# Reading a nanobody interface with zebrafish airim

The starting design is a nanobody (VHH) modelled against a mostly helical patch of AFG2-interacting ribosome maturation factor (airim) from Danio rerio.

Target sequence: MPGSALLSLQQELRRGFEALKAAKDTFDGGHAECQELVSSLGNLAPQLKALKQVQISETPLSGFPCLQQRLHYKLSLAVDALLAKLAEKMAALQKVWDAFAQQVFTVVQLYEKNTDALDISVCVSRSAVCPSVSDMLEWLQDADRYYRLQLMQSRLLLQTLTPTDLTSMETAPNRWRSVRSARQEERIADALCQVSIFLETE

Starting nanobody: QVQLQESGGGLVQAGGSLRLSCAASGRTFSRYYMGWYRQAPGKEREFVATISGSGSTYYADSVKGRFTISRDNAKNTVYLQMNSLKPEDTAVYYCAAGSTPDSYFEFYSSGSYDYWGQGTQVTVSS

Structure prediction before any mutation:
Amino acid sequence: MPGSALLSLQQELRRGFEALKAAKDTFDGGHAECQELVSSLGNLAPQLKALKQVQISETPLSGFPCLQQRLHYKLSLAVDALLAKLAEKMAALQKVWDAFAQQVFTVVQLYEKNTDALDISVCVSRSAVCPSVSDMLEWLQDADRYYRLQLMQSRLLLQTLTPTDLTSMETAPNRWRSVRSARQEERIADALCQVSIFLETE
Amino acid sequence: QVQLQESGGGLVQAGGSLRLSCAASGRTFSRYYMGWYRQAPGKEREFVATISGSGSTYYADSVKGRFTISRDNAKNTVYLQMNSLKPEDTAVYYCAAGSTPDSYFEFYSSGSYDYWGQGTQVTVSS
């Protein structure tokens, strides 16, 4: 009975870390691709600023104000196209995180349902090739929390981006970069390294 | 795929006002830039106004100051408020949507829009 509960939990832990491994690669890559799009938005902001300044200058050309308005609208369409691409990529990242979060929920539920069959000494036991159940549960929950916060912060940042707020667009590349935590991502990579033998054994 | 349906056209006296609506079907309305065009009998289709997904607007010189384009992304609808109407405004008004700006076409060119409504008649009597 206790061995059966432990084996089931270990099986779900393997599924959880396989899901984390796949999700981390896709999420980090997708977030980095969004960095390029956000940088393009930052590059458009100076162009919109320069165009706005010219609208104050007087010229002998009667059509210049109309050309200025047409160029402003064309730049706003470029901003909209980049924002649309960002929204599509964020939706894809949401799906990746939702799938991983479900695996973490499943593992935690299985642990909670079997607490009577899982002695605390068994749950904290470690070996050279297998981290403790407690450590593995903690690592999955920490990773889930990190990506949930990162996704939320990224969505909030994107909600502030508009062609009418040029300061927000200019600062967006730095703010997007700062959503990621090198320290937290290193901790996730370390956890994946520590479970690597566990994932390869049955 | 987007389907567009105009409404609100009709007969109005010069100096009057009329509001056109364009209901859009489709999942990504907020991504489309939307436009209004008009065509009088025997004339080419003429740009009237356009609005970007984020709400930036541009108007033809002939309607600037009299017409206002707006959108409601929650209702998937774009509007054209027409004030101080003139007999020259008599035309069939078409709603249009574009999702991918083409660098070869100006945004006021009909070729910049991928989807078109069937039109609504506006008649301004003198």

All structures and binding changes here come from computational prediction, with nothing measured experimentally. Residues are numbered sequentially along each chain, without an antibody numbering scheme.

The nanobody's CDR2 loop lies across target Tyr73 and hydrogen-bonds to target Asp80. CDR1 reaches target Leu77, Ala84 and Glu88, while CDR3 rests against target Arg70 and Tyr73. Each variant is compared with its parent, the best design up to that point.

## CDR2 along target Tyr73 and Asp80

What does T50M do, putting a long, flexible methionine at the start of CDR2?

Prediction: Binding is expected to be far weaker. In the parent, binder Thr50 both leans on target Tyr73 and hydrogen-bonds to it. Methionine lacks the hydroxyl and needs more room, either of which could matter, but the variant cannot be placed reliably enough to tell.

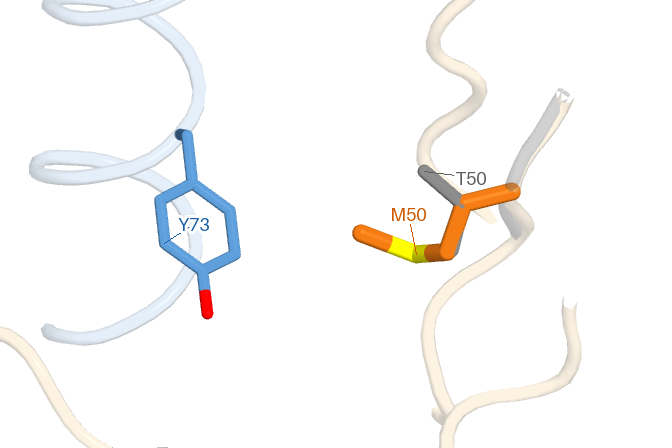
T50M beside target Tyr73, with the parent overlaid on the new pose, the old side chain in gray, the new one in orange and the target in blue. Here and below, any dashes link polar atoms that lie close in one sampled model; only those that persist from model to model count as bonds in the text.

How does G53W fare, replacing a CDR2 glycine with the largest side chain?

Prediction: The mutation is predicted to strengthen binding, and this variant becomes the parent. Position 53 keeps its backbone hydrogen bond to target Asp80, and the ring adds no steady contact. Elsewhere, binder Ser56 gains a hydrogen bond to target Ser76, binder Pro101 meets target Leu77, and binder Arg31 trades its salt bridge with target Glu88 for contact with Leu83. The benefit may therefore come indirectly, from how the loops settle.

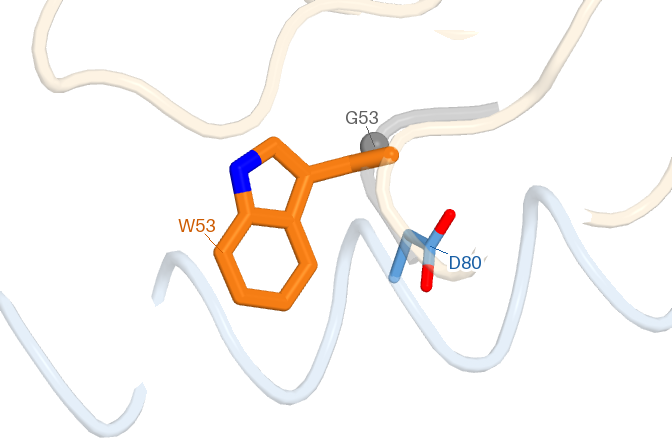
G53W with target Asp80.

What about S54N, which exchanges the neighbouring hydroxyl for an amide?

Prediction: Computed affinity falls sharply. Binder Ser54 hydrogen-bonds to target Asp80 through both backbone and side chain, and sits against Pro163 in a target loop. With asparagine, no dependable binding arrangement emerges, suggesting that polarity alone is insufficient here.

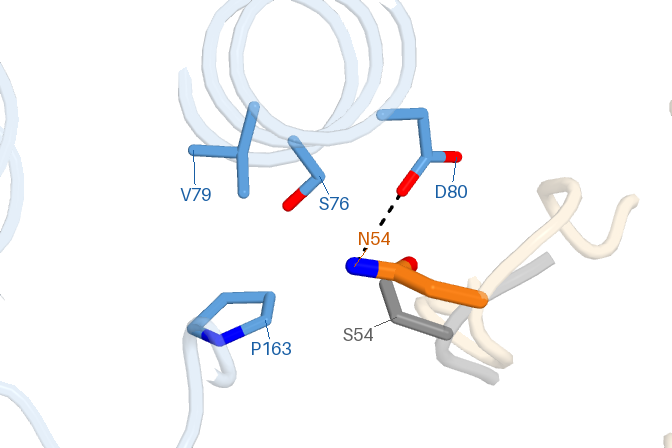
S54N with target Ser76, Val79, Asp80 and Pro163.

How does a compact, nonpolar side chain do in the same place, in S54V?

Prediction: Modelled binding is much weaker, and the nanobody's placement is uncertain. Valine cannot reproduce serine's side-chain hydrogen bond to target Asp80, and its branch may crowd target Pro163.

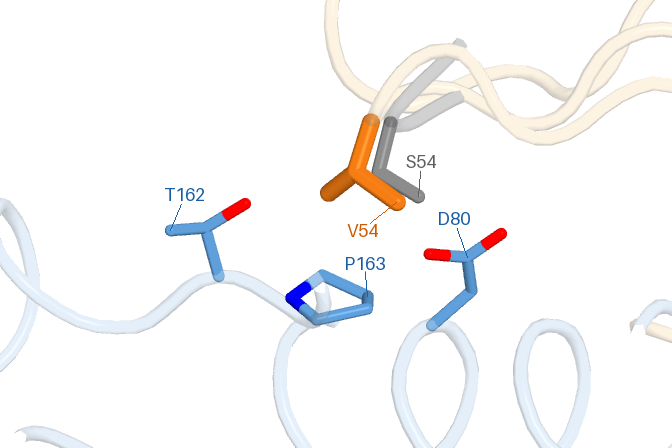
S54V with target Asp80, Thr162 and Pro163.

## CDR3 near target Lys74

What follows when S103D adds a negative charge to CDR3?

Prediction: Computed affinity is essentially unchanged, so the parent stays. Binder Ser103 has no lasting target contact, whereas Asp103 makes a backbone hydrogen bond to target Lys74. Binder Tyr58 also gains a hydrogen bond to target Arg70, but binder Ser56 and Phe107 lose their packing against target Tyr73 and Lys74, respectively. These changes plausibly cancel.

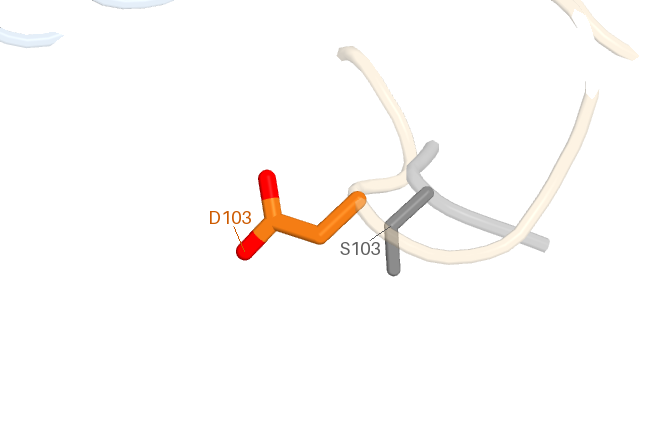
S103D, with no target residue near enough to draw.

And S103E, which carries that charge one carbon farther out?

Prediction: Predicted affinity rises, and the mutation is carried forward with G53W. Glu103 itself makes no steady target contact. However, binder Phe105 gains packing against target Tyr73 and a backbone hydrogen bond to Lys74, while binder Phe107 leaves that lysine. Binder Arg31 also meets target Asp80. Since aspartate brings no gain, charge alone is an unlikely explanation; glutamate may favor a better-fitting loop shape.

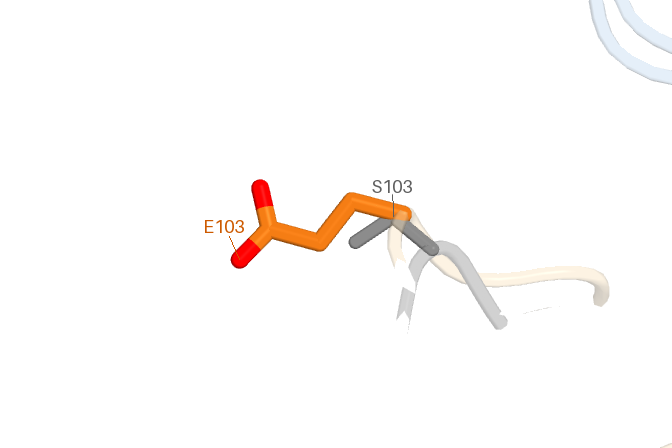
S103E, with no target residue within drawing distance.

## CDR2 beside target Gln69 and Arg70

What is the effect of Y58W, which enlarges an aromatic side chain in CDR2?

Prediction: It is predicted to weaken binding greatly. Binder Tyr58 lies against target Cys66, Gln69 and Arg70. Trp58 instead hydrogen-bonds to target His72 and touches His72, Tyr73 and Ser76. The nanobody shifts, and binder Thr50 loses its hydrogen bond to target Tyr73. The larger ring seems to find new partners at the expense of the existing fit.

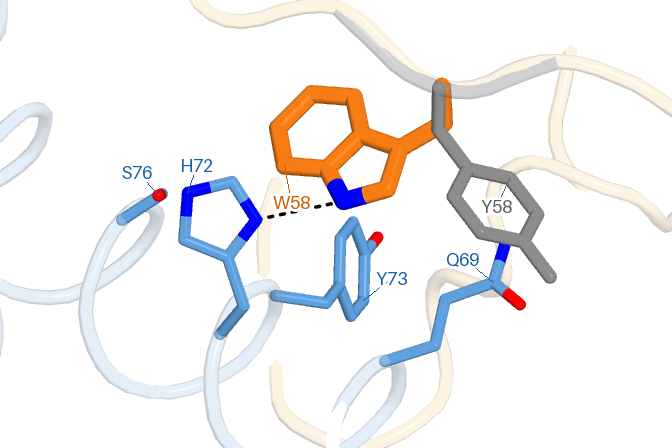
Y58W with target Gln69, His72, Tyr73 and Ser76, the parent overlaid on the new pose.

## CDR3 near target Leu77

Does D102Q matter, turning a CDR3 acid into a longer, neutral amide?

Prediction: Modelled binding stays about level, and the mutation is not kept. Neither side chain engages the target consistently. A salt bridge appears between binder Glu106 and target Arg70, without evident benefit.

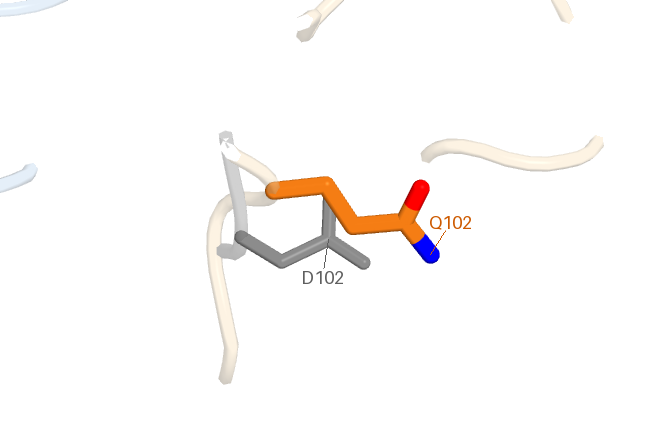
D102Q, with no target residue close enough to show.

What happens when P101F replaces the adjacent proline with an aromatic residue?

Prediction: Computed affinity hardly moves, and the parent is retained. Binder Pro101 touches target Leu77, and Phe101 extends that contact to Ala81. New polar links also form, including a salt bridge from binder Arg31 to target Asp80. The contacts do not explain why these additions bring no gain.

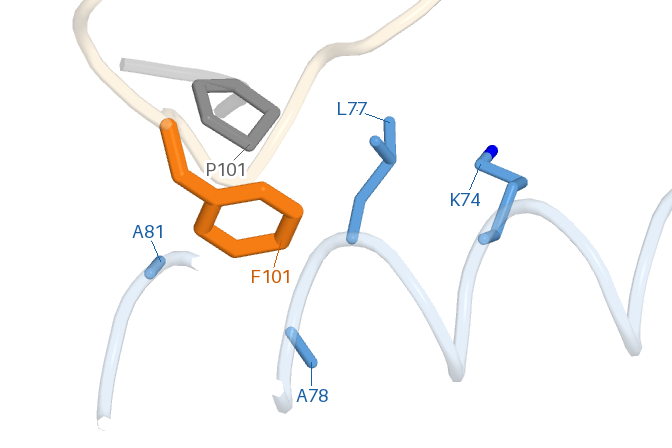
P101F with target Lys74, Leu77, Ala78 and Ala81.

How does D102E compare, lengthening the side chain while keeping its charge?

Prediction: Predicted binding is slightly stronger, so D102E joins G53W+S103E in the parent. Unlike aspartate, binder Glu102 rests against target Leu77 and Ala78 and makes a backbone hydrogen bond to Lys74. Binder Tyr58 gains a hydrogen bond to target Arg70, while binder Pro101 loses touch with Leu77. Glutamine has similar reach but no effect, so length and charge may be needed together near the positive lysine.

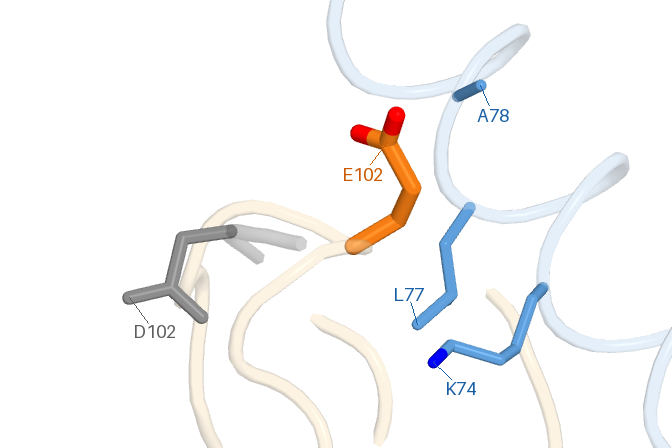
D102E with target Lys74, Leu77 and Ala78.

## CDR1 and CDR2 along the target helix

What does removing a CDR2 hydroxyl with S52A do?

Prediction: Modelled affinity is about the same, and serine stays. Binder Ser52 touches target Tyr73 and hydrogen-bonds to Ser76. Alanine loses that bond but keeps the packing and adds a backbone hydrogen bond to Tyr73. With contacts both gained and lost elsewhere, this hydroxyl appears dispensable.

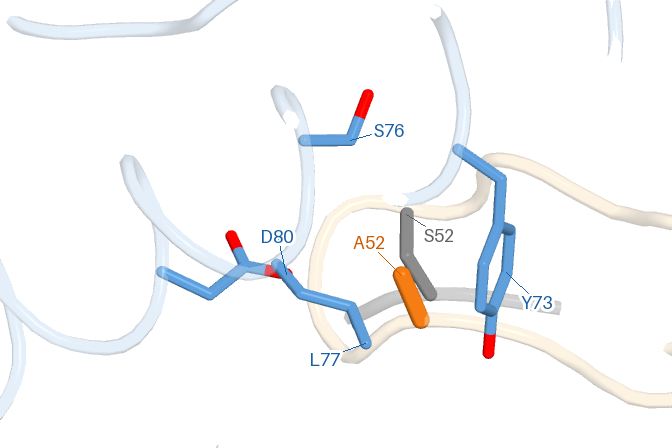
S52A with target Tyr73, Ser76, Leu77 and Asp80.

What comes of R31L, which swaps a CDR1 arginine for a shorter, nonpolar residue?

Prediction: Binding is predicted to weaken substantially. Binder Arg31 lies along target Asp80, Leu83 and Ala84, whereas leucine holds none of them. Binder Tyr32 picks up target Ala81 and Ala84, but hydrogen bonds from binder Tyr58, Lys64 and Phe105 disappear. Arginine's reach, and perhaps its charge near an acidic residue, may steady the wider interface.

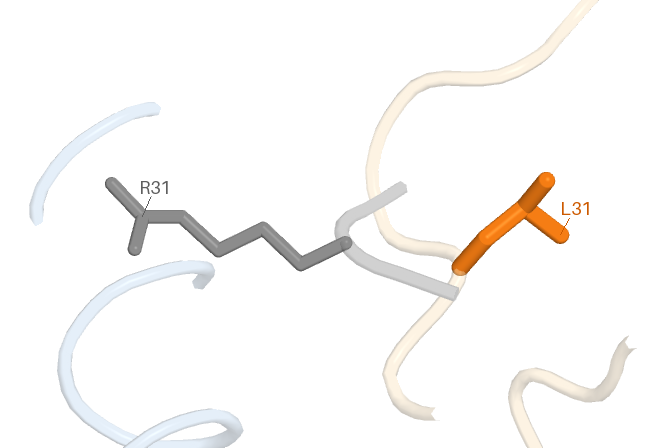
R31L, with the parent overlaid on the new pose and no target residue near enough to draw.

How does S54H fare, placing a polar ring in CDR2?

Prediction: Computed affinity drops steeply. The parent's Ser54 contacts with target Asp80 and Pro163 give way to a complex too uncertain to interpret. Histidine, asparagine and valine differ chemically but are all larger than serine, which suggests that space is limited.

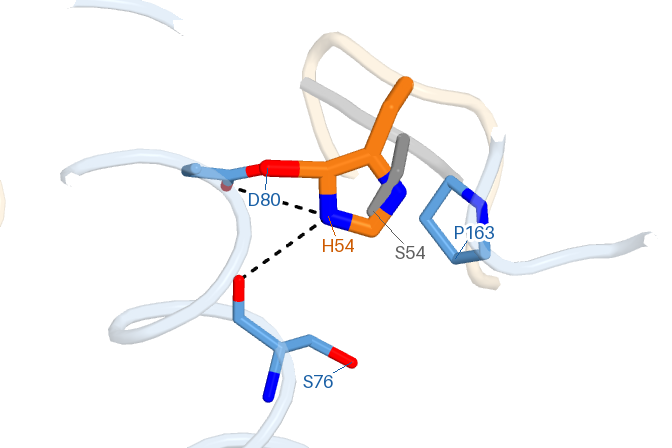
S54H with target Ser76, Asp80 and Pro163.

What about T50L, which puts a branched hydrocarbon at the start of CDR2?

Prediction: Predicted binding is far weaker. Leucine loses threonine's hydrogen bond and packing with target Tyr73 and finds no steady partner. The nanobody repositions, with binder Tyr33 moving from target Leu77 to Tyr73 and Asp80. As with methionine, added bulk or the missing hydroxyl could be responsible.

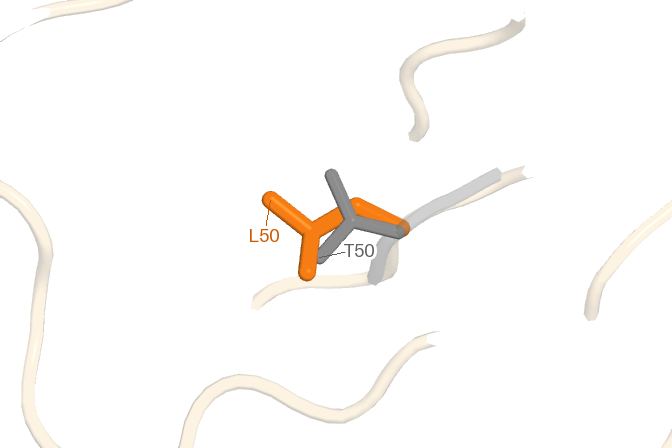
T50L, with the parent overlaid on the new pose and no target residue close enough to show.

## The whole interface

The best design overall is G53W+D102E+S103E. Its predicted binding is far stronger than that of the starting design, although confidence in the modelled interface is moderate.

Final nanobody: QVQLQESGGGLVQAGGSLRLSCAASGRTFSRYYMGWYRQAPGKEREFVATISWSGSTYYADSVKGRFTISRDNAKNTVYLQMNSLKPEDTAVYYCAAGSTPEEYFEFYSSGSYDYWGQGTQVTVSS

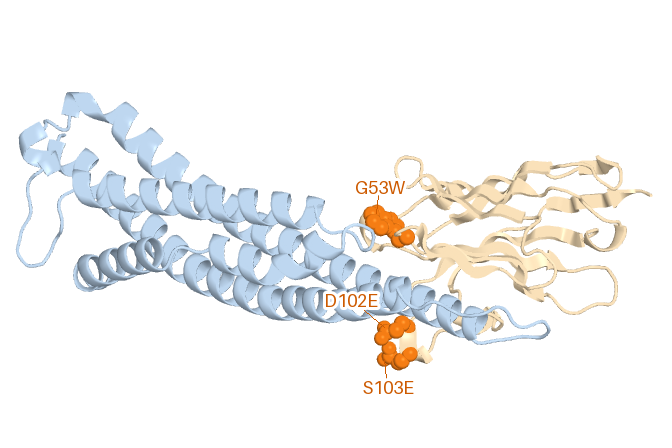
The final complex, with the target in pale blue, the binder in pale orange and the side chains changed by G53W+D102E+S103E as orange spheres.

The predictions favor a binder that follows the target's helical surface from Gln69 to Glu88. In CDR2, they favor small hydroxyl side chains at position 50, facing target Tyr73, and position 54, facing target Asp80. Binder position 52 accepts serine or alanine, and tryptophan is preferred to glycine at 53. On either side, the models favor binder Tyr58 against target Gln69 and Arg70, and the long binder Arg31 across target Asp80, Leu83 and Ala84.

In CDR3, they favor glutamate at 103 and, more modestly, at 102, with binder Phe105 and Phe107 covering target Tyr73. They argue against larger side chains at binder positions 50 and 54, tryptophan at 58 and leucine at 31. Extra contacts alone do not reliably raise predicted affinity, so each mutation is best judged by what happens across the whole interface.